# Mutating a nanobody against metallo-beta-lactamase domain-containing protein 1

The site on this target, metallo-beta-lactamase domain-containing protein 1 from Amniota, posed a mixed chemical problem. Nonpolar leucine and proline side chains lay near charged arginines, so a binder had to cover greasy surface while leaving the charges with water or a partner. All structures and binding effects here were computed, not measured.

Target sequence: MSLPRPPPPPPSRPVHTAPLGLSRIPGAPYAVEVLQEGYSRALPDGSTQADGSVTLLRGPRLTLVDTGGALGAGAAAGAAGSPGGAPGDISHVVCTHGHSDHAGNLNLFPGATLLVGFDLSQGEGLYLPHGLGSGAPYPIDPGHVEVLPTPGHTAAHTSVLVRGTALGTVLVAGDLFEREGDEGAWQALSEDPARQERSRRQALALADVVIPGHGPPFRVLRVGGAPSGAGSSQGQPVGGGDTSHP

Starting nanobody: QVQLVESGGGLVQPGGSLRLSCAASGFTSSNPDMAWFRQAPGKEREGVSWLFSSIRLKTYVDSVKDRFTISRHNANNTVYLQMNMLKPEDTAIYYCAANDKNLFDMDEDAFQYWGQGTQVTVSS

This is the structural model for those sequences.
């Protein structure tokens, strides 16, 4: 062997997935509820029908992740009117990126703290400093819900990490993942495939469940080792890595 | 000037335990992100455990999950790696590393500061 092996090949450990089969993941302090499953369908004339996933994080800092497209307001409007989730009760809205099928109903939540990609705003026109553009996470609820910069699909793309659910760590990914099994397809939709590949690899190291931008949730199963929170059919260990303090 | 000093390595029987320490000084951040990496004989250096302080996230490479625990004692600015149920394949030089910018990145090239390493040998 004349070639050195530094670094290891990117797929040195295959990552397997399986459909979750659930739209609601219980947890405390946060549960995760997919209000709208995203989709993408090619049409015979070469056009595409699509809408983004809309996900509600139900807990002390009630958070909506993505809002769908403007012409399909049902899921976002439902979140605005939910019991305990009245329009004034949503504390944060995160649009993973500024595409029209993810940010289309942001206007329903004027009282929330809004994150649209790397834009952080409150009230009418108040924009706040943050570190997302330089790679720093933004904590919605420290230790439980964090916004992670996951650039690539767009330069200012984010995903939301939810820890301590009954199924372990959930990543509400946006278009970091188009859907389960999007290998070979996601690259064409990416502004920077090399950056996105790095973001995807880090996400798969952290997440037990991924909620993709245009498909149903899926589990992450890690061959040859224990999943980060348990990717098997059994329940996940609660408190994987984020609840310990000195 | 940032310095990281590892200690606690040594020789241990399979199934045994060791606790590695990383004493950190000179950081501008009060809570830099910390990691442990290891390099086994004849192998490339690999990440073992990460502590992302700004979001209080701890994570581990799959082969050590549930056996190793990373922790931080803020009063003495020391990071620990508790290593239980040690196996011969855990034999390596263990390096403490720090990312003083608190950027969420697990790759080796994101860490600006490194210790000199401490040897861990797991042998019958």
């Amino acid at each position: 062997m004349s070639l050195p092996r530094p670094p290891p090949p990117p797929p040195s450990r295959p990552v397997h997935t399986a459909p979750l089969g659930l739209s609601r993941i219980p947890g405390a302090p946060y549960a995760v509820e997919v209000l709208q499953e995203g989709y993408s369908r090619a049409l015979p004339d070469g056009s595409t029908q699509a809408d983004g996933s809309v996900t509600l994080l139900r807990g002390p800092r009630l958070t909506l992740v993505d809002t769908g497209g403007a012409l399909g307001a049902g899921a976002a409007a439902g979140a605005a009117g939910s019991p305990g989730g009245a329009p004034g009760d949503i504390s944060h809205v995160v649009c993973t990126h500024g595409h029209s099928d993810h940010a289309g109903n942001l206007n329903l939540f004027p009282g929330a703290t809004l994150l649209v990609g790397f834009d952080l705003s409150q009230g009418e026109g108040l924009y706040l400093p943050h570190g997302l553009g330089s790679g720093a996470p933004y904590p919605i609820d420290p230790g439980h819900v964090e916004v992670l910069p996951t650039p690539g699909h767009t330069a200012a793309h984010t995903s939301v990490l939810v820890r301590g659910t009954a199924l372990g760590t959930v990543l509400v990914a946006g278009d970091l993942f188009e859907r389960e099994g999007d290998e070979g397809a996601w690259q064409a939709l990416s502004e920077d495939p090399a950056r996105q590949e790095r973001s995807r690899r880090q996400a798969l190291a952290l997440a037990d469940v991924v909620i993709p931008g245009h498909g149903p949730p899926f589990r992450v199963l890690r061959v040859g080792g224990a999943p980060s929170g348990a990717g098997s059919s059994q329940g996940q260990p609660v408190g994987g890595g984020d609840t310990s303090h000195p | 000037q940032v310095q990281l000093v590892e200690s606690g390595g040594g020789l241990v029987q399979p199934g045994g335990s060791l606790r590695l320490s990383c004493a950190a000084s000179g950081f501008t951040s009060s809570n830099p992100d910390m990691a442990w990496f290891r390099q086994a004989p004849g192998k490339e250096r690999e990440g073992v455990s990460w502590l992302f302080s700004s979001i209080r996230l701890k994570t581990y490479v799959d082969s050590v999950k549930d056996r190793f625990t990373i922790s931080r004692h803020n009063a003495n600015n020391t990071v620990y790696l508790q290593m239980n149920m040690l196996k011969p394949e855990d034999t390596a030089i263990y390096y403490c590393a720090a990312n003083d910018k608190n950027l969420f990145d697990m790759d080796e090239d994101a860490f600006q500061y490194w210790g000199q390493g401490t040897q861990v040998t797991v042998s019958s």

Numbering runs sequentially along each chain, without an antibody scheme. At the start, the binder's CDR2 lay against target P137, E146, R163 and L206. Its CDR3 placed F104 against target P137, L148 and L206, with aspartates facing target R198 and R201. Each step mutated the best design so far and was compared with it.

## Step 1: I55→E + T59→N

This pair was expected to hurt greatly, and no reliable binding arrangement emerged. Binder I55 had rested against target P137 and E146, and binder T59 against target L206. Glutamate may have been repelled by E146, though its effect was not isolated.

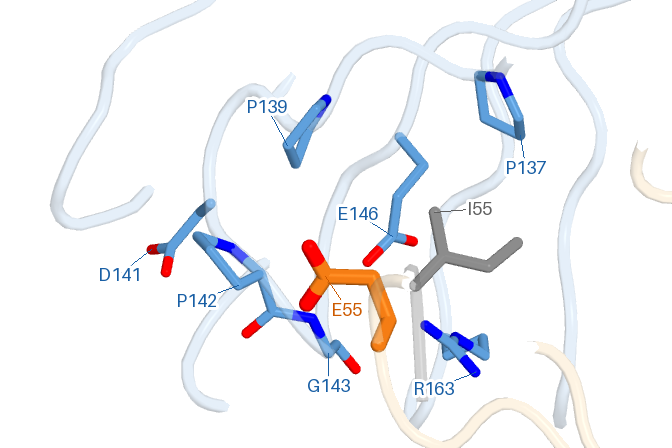
I55→E overlaid on the earlier pose near target P137, E146 and R163, with the old side chain gray, the new one orange and target residues blue. These views use one predicted model apiece and draw its polar contacts as dashes; a bond that most other predictions lack is treated as absent in the text.

## Step 2: S54→G + I55→L + L103→A

The predicted effect was strongly negative, and the binder's placement became uncertain. Glycine may have loosened CDR2 near target P137, while alanine shortened the side chain that had met target G135. The conservative leucine swap could not be judged separately.

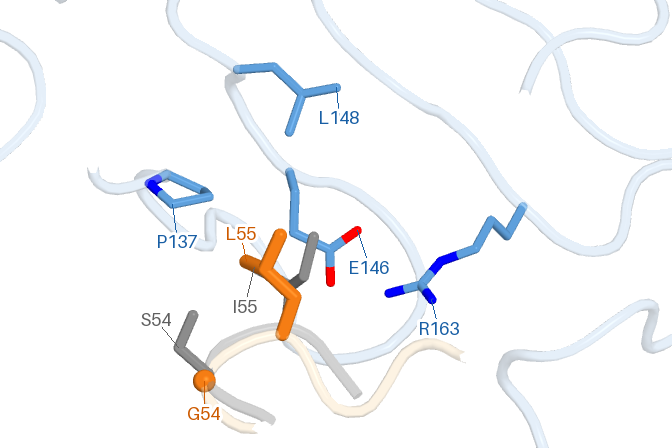
I55→L and S54→G overlaid on the earlier pose near target P137, E146 and L148.

## Step 3: L57→I + K58→T + F104→W

The modelled interaction got weaker, with no dependable pose. Binder L57 had lain against target R163 and L206, where isoleucine's earlier branching may have fitted poorly. Binder K58 had no consistent partner, and the contacts could not reveal tryptophan's contribution.

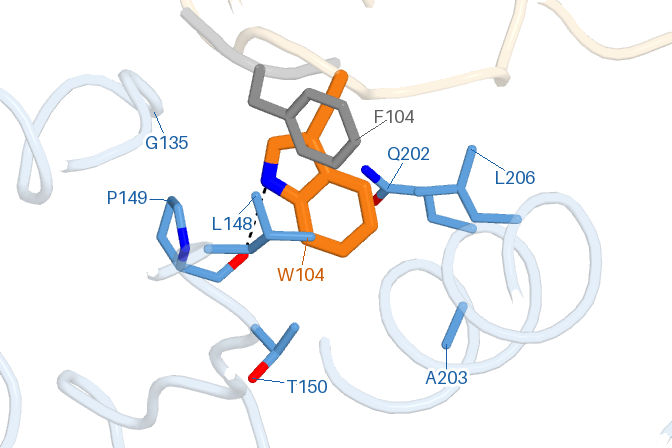
F104→W with target L148, P149, Q202 and L206.

## Step 4: I55→V + L57→F + D107→R

Predicted binding was about unchanged, but the nanobody sat elsewhere. Binder F57 met target P26, A166 and L167, V55 grazed target L22 and R24, and R107 lay by target A28 and P29. Reversing the charge that had paired with target R198 and R201 may have encouraged the move. The starting design was kept.

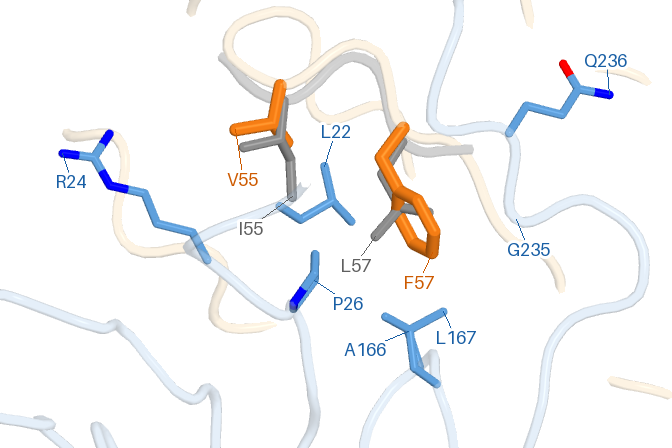
L57→F and I55→V near target L22, P26 and L167, with the old binder overlaid on the new pose.

## Step 5: R56→S + F104→W + D107→E

This variant was predicted to bind more tightly and became the best design so far. In a shifted pose, binder W104 gave up phenylalanine's backbone hydrogen bond with target G135, but reached target Q202 and hydrogen-bonded to the backbone of P149. Its larger ring plausibly covered more surface. Binder E107 kept the salt bridge to target R201 but not R198, and S56 only brushed target R163. No single mutation could be credited.

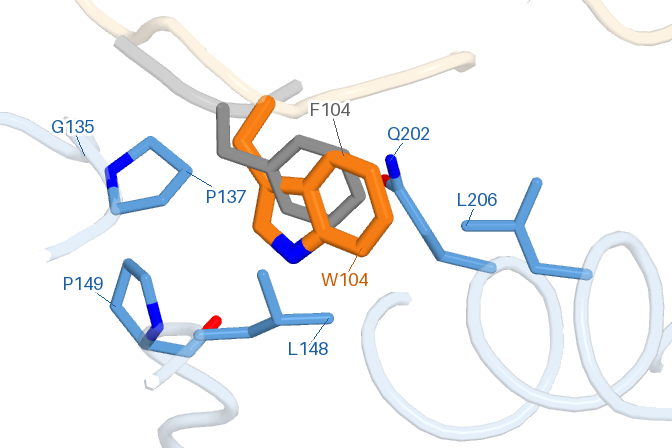
F104→W with target P137, L148, P149, Q202 and L206.

## Step 6: I55→P + K58→Y + A110→R

These mutations were expected to hurt badly and left the pose unresolved. Proline lacks a backbone NH and may have disrupted binder residue 55's hydrogen bond to target R163. The new arginine also put positive charge near target R198. Binder K58 had only skimmed the target's tail.

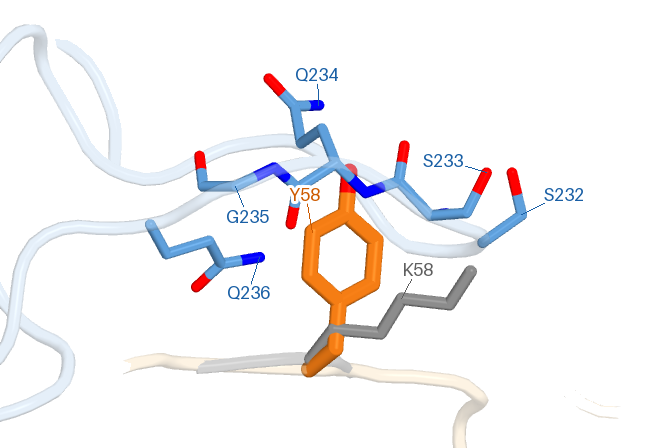
K58→Y overlaid on the earlier pose near target S233, Q234 and Q236.

## Step 7: L57→Y + K58→H

Much weaker binding was predicted, without a trustworthy pose. Tyrosine may have been too bulky for leucine's place against target R163 and L206, although histidine's share remained unknown.

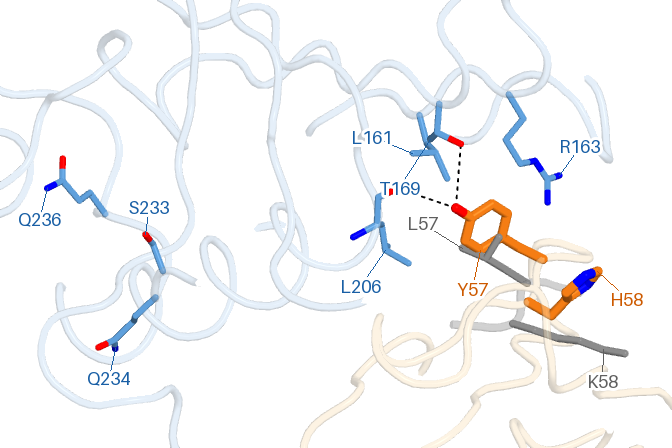
L57→Y and K58→H with target L161, R163, L206 and Q234.

## Step 8: S54→T + N102→L + E107→Q

The modelled interaction became far weaker and lacked a clear geometry. Glutamine removed the charge behind binder E107's salt bridge to target R201, a plausible cost. Binder S54 and N102 had made only glancing contact with target P137 and S134, respectively.

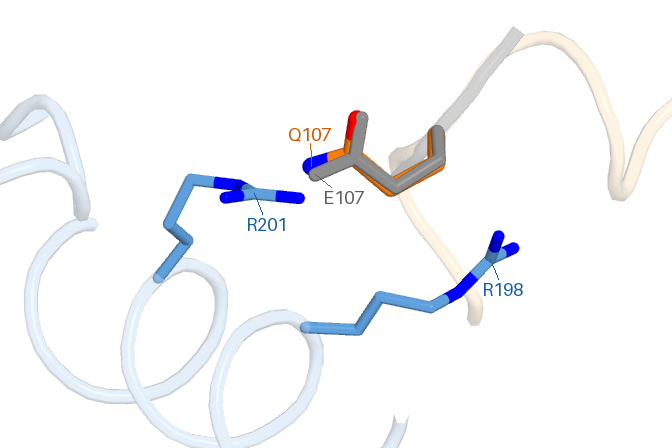
E107→Q overlaid on the earlier pose beside target R198 and R201.

## Step 9: F52→I + L57→Y + D105→E

The predicted effect was large and negative, with no settled pose. Tyrosine at binder position 57 again accompanied a loss. However, isoleucine also removed a ring near target L206, and glutamate lengthened a side chain paired with target R198.

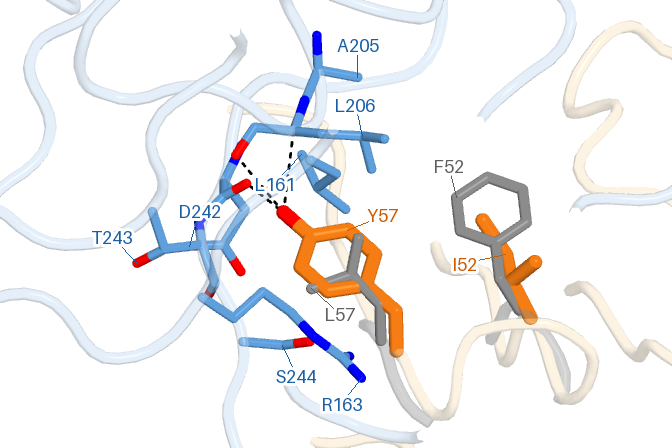
L57→Y and F52→I with target L161, R163 and L206.

## Step 10: N102→D + L103→F + D109→E

This design was predicted to bind much more weakly and could not be placed reliably. Binder N102 and L103 had only grazed the target loop around S134, and E109 retained the charge that had paired with target R198. The contacts did not explain the loss.

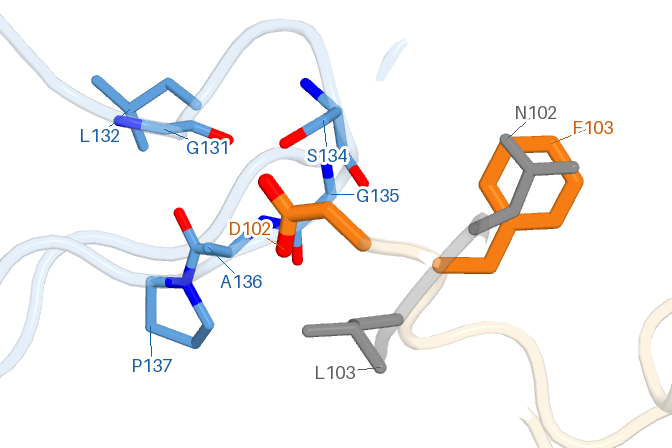
L103→F and N102→D overlaid on the earlier pose near target S134, G135 and P137.

## Step 11: I55→L + L103→D + M106→I

These mutations were expected to help greatly, and all were carried forward. Binder L55 added target L148 to its contacts, D103 settled against target G135, and I106 reached target R201 while retaining Q202 and A205. As the pose shifted, binder F52 closed on target L206, and W104 traded target P149 for T150 and A203.

Better nonpolar fit was a plausible cause. I55→L had also appeared in the loss at step 2, so its value could not be separated from its companions.

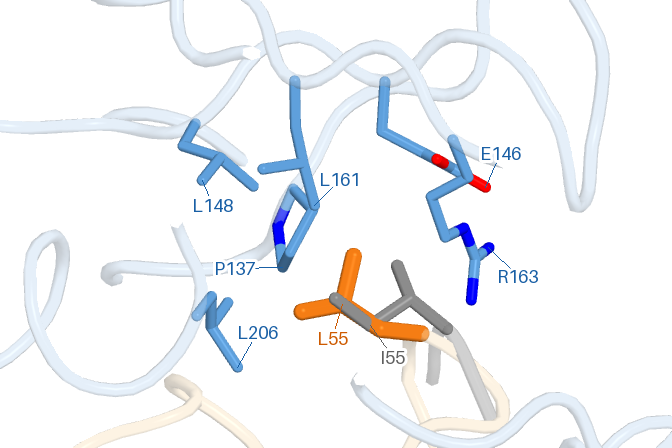
I55→L with target P137, E146, L148 and R163.

## Step 12: S54→H + L57→N + D109→E

The modelled interaction weakened sharply, despite new contacts. Binder H54 reached target A136, N57 and S56 hydrogen-bonded to target R163, and E109 stayed paired with target R198. But the shifted pose cost binder F52 its contact with target L206, L55 its hydrogen bond to target R163, and T59 its bond to the backbone of target A205. Polar asparagine may have been a poor replacement for leucine beside L206.

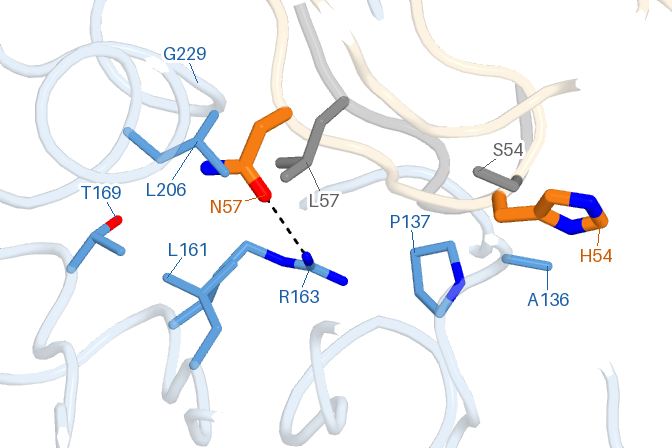
L57→N and S54→H with target A136, P137, R163 and L206.

## Step 13: N102→Y + I106→L

A strongly negative effect was predicted, and the pose was uncertain. Tyrosine may have crowded the target's G135–P137 loop, which binder N102 had only skimmed. Alternatively, leucine may have fitted less well against target R201, Q202 and A205.

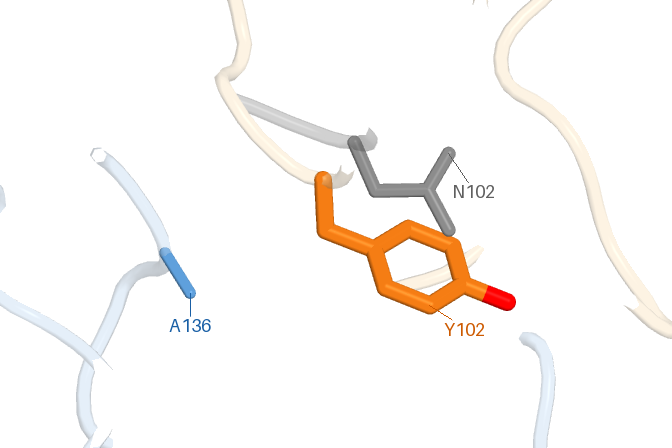
N102→Y overlaid on the earlier pose near target A136.

## Step 14: L57→M + K58→T

Tighter binding was predicted, making this the best design so far. Binder M57 kept target R163 and L206 and added L161, suggesting that a flexible, unbranched nonpolar chain suited the space. Binder T58 had no lasting partner, though losing lysine's charge could have contributed. The pose shifted, and binder D103 gained a backbone hydrogen bond to target Q202.

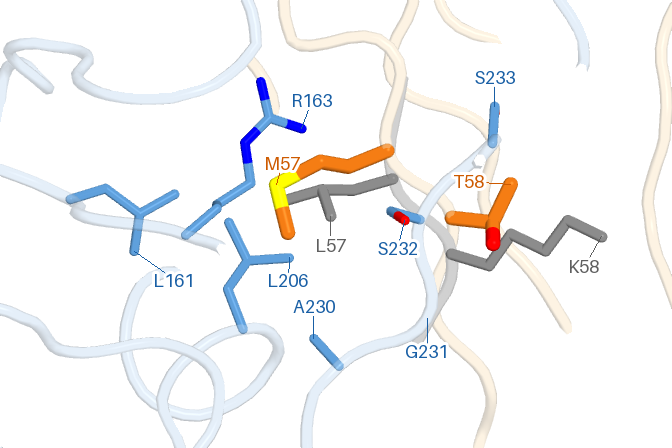
L57→M and K58→T with target L161, R163 and L206.

## Step 15: D103→W + D105→Y + E107→N

This combination was expected to hurt severely and gave no credible pose. It removed the binder charges paired with target R198 and R201 and introduced large rings near target G135 and Q202. Both lost attraction and crowding were plausible.

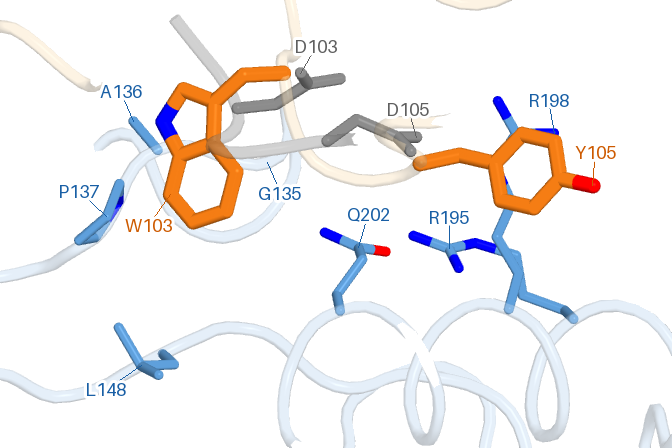
D105→Y and D103→W overlaid on the earlier pose near target G135, R198 and Q202.

## Step 16: L55→N + N102→T + D105→W

The variant was predicted to bind far more weakly, with its position undetermined. Asparagine replaced the binder's nonpolar cover over target P137 and L148, and tryptophan could not reproduce the salt bridge to target R198. Either might have outweighed the change at lightly engaged binder N102.

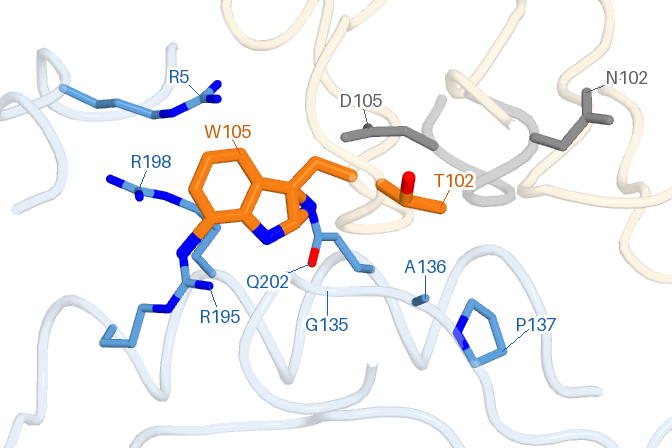
D105→W and N102→T with target G135, P137, R198 and Q202.

## What the target favored

The design from step 14 was best overall, with a confidently modelled interface and much tighter predicted binding than the start. It carried I55→L + R56→S + L57→M + K58→T + L103→D + F104→W + M106→I + D107→E.

Final nanobody: QVQLVESGGGLVQPGGSLRLSCAASGFTSSNPDMAWFRQAPGKEREGVSWLFSSLSMTTYVDSVKDRFTISRHNANNTVYLQMNMLKPEDTAIYYCAANDKNDWDIEEDAFQYWGQGTQVTVSS

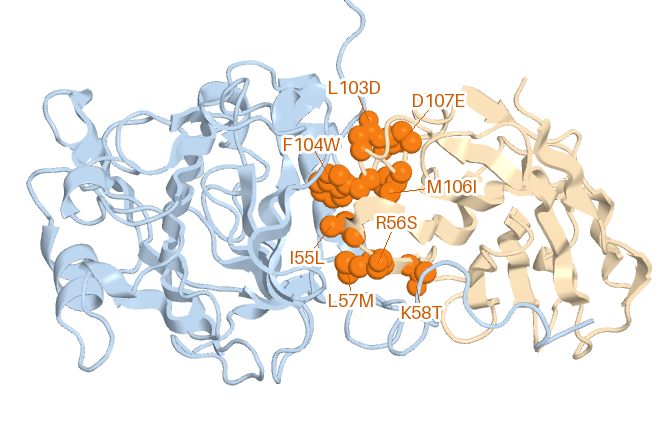
The final complex, with the target pale blue, the binder pale orange and side chains that differ from the start as orange spheres.

The predictions favored a nonpolar core: binder F52, L55, M57 and W104 over target P137, L148, L161 and L206, with binder I106 against the target helix at R201, Q202 and A205. Beside it, they favored acidic binder residues, with D105 and D109 paired to target R198 and E107 to target R201. Hydrogen bonds involving backbone atoms tied binder L55 to target R163, T59 to target A205, and D103 and W104 to target Q202.

Because mutations always came in groups, the warnings remained inferences. The predictions argued against polar residues or proline at binder position 55, tyrosine or asparagine at 57, replacing N102, and removing the negative charge at 105 or 107.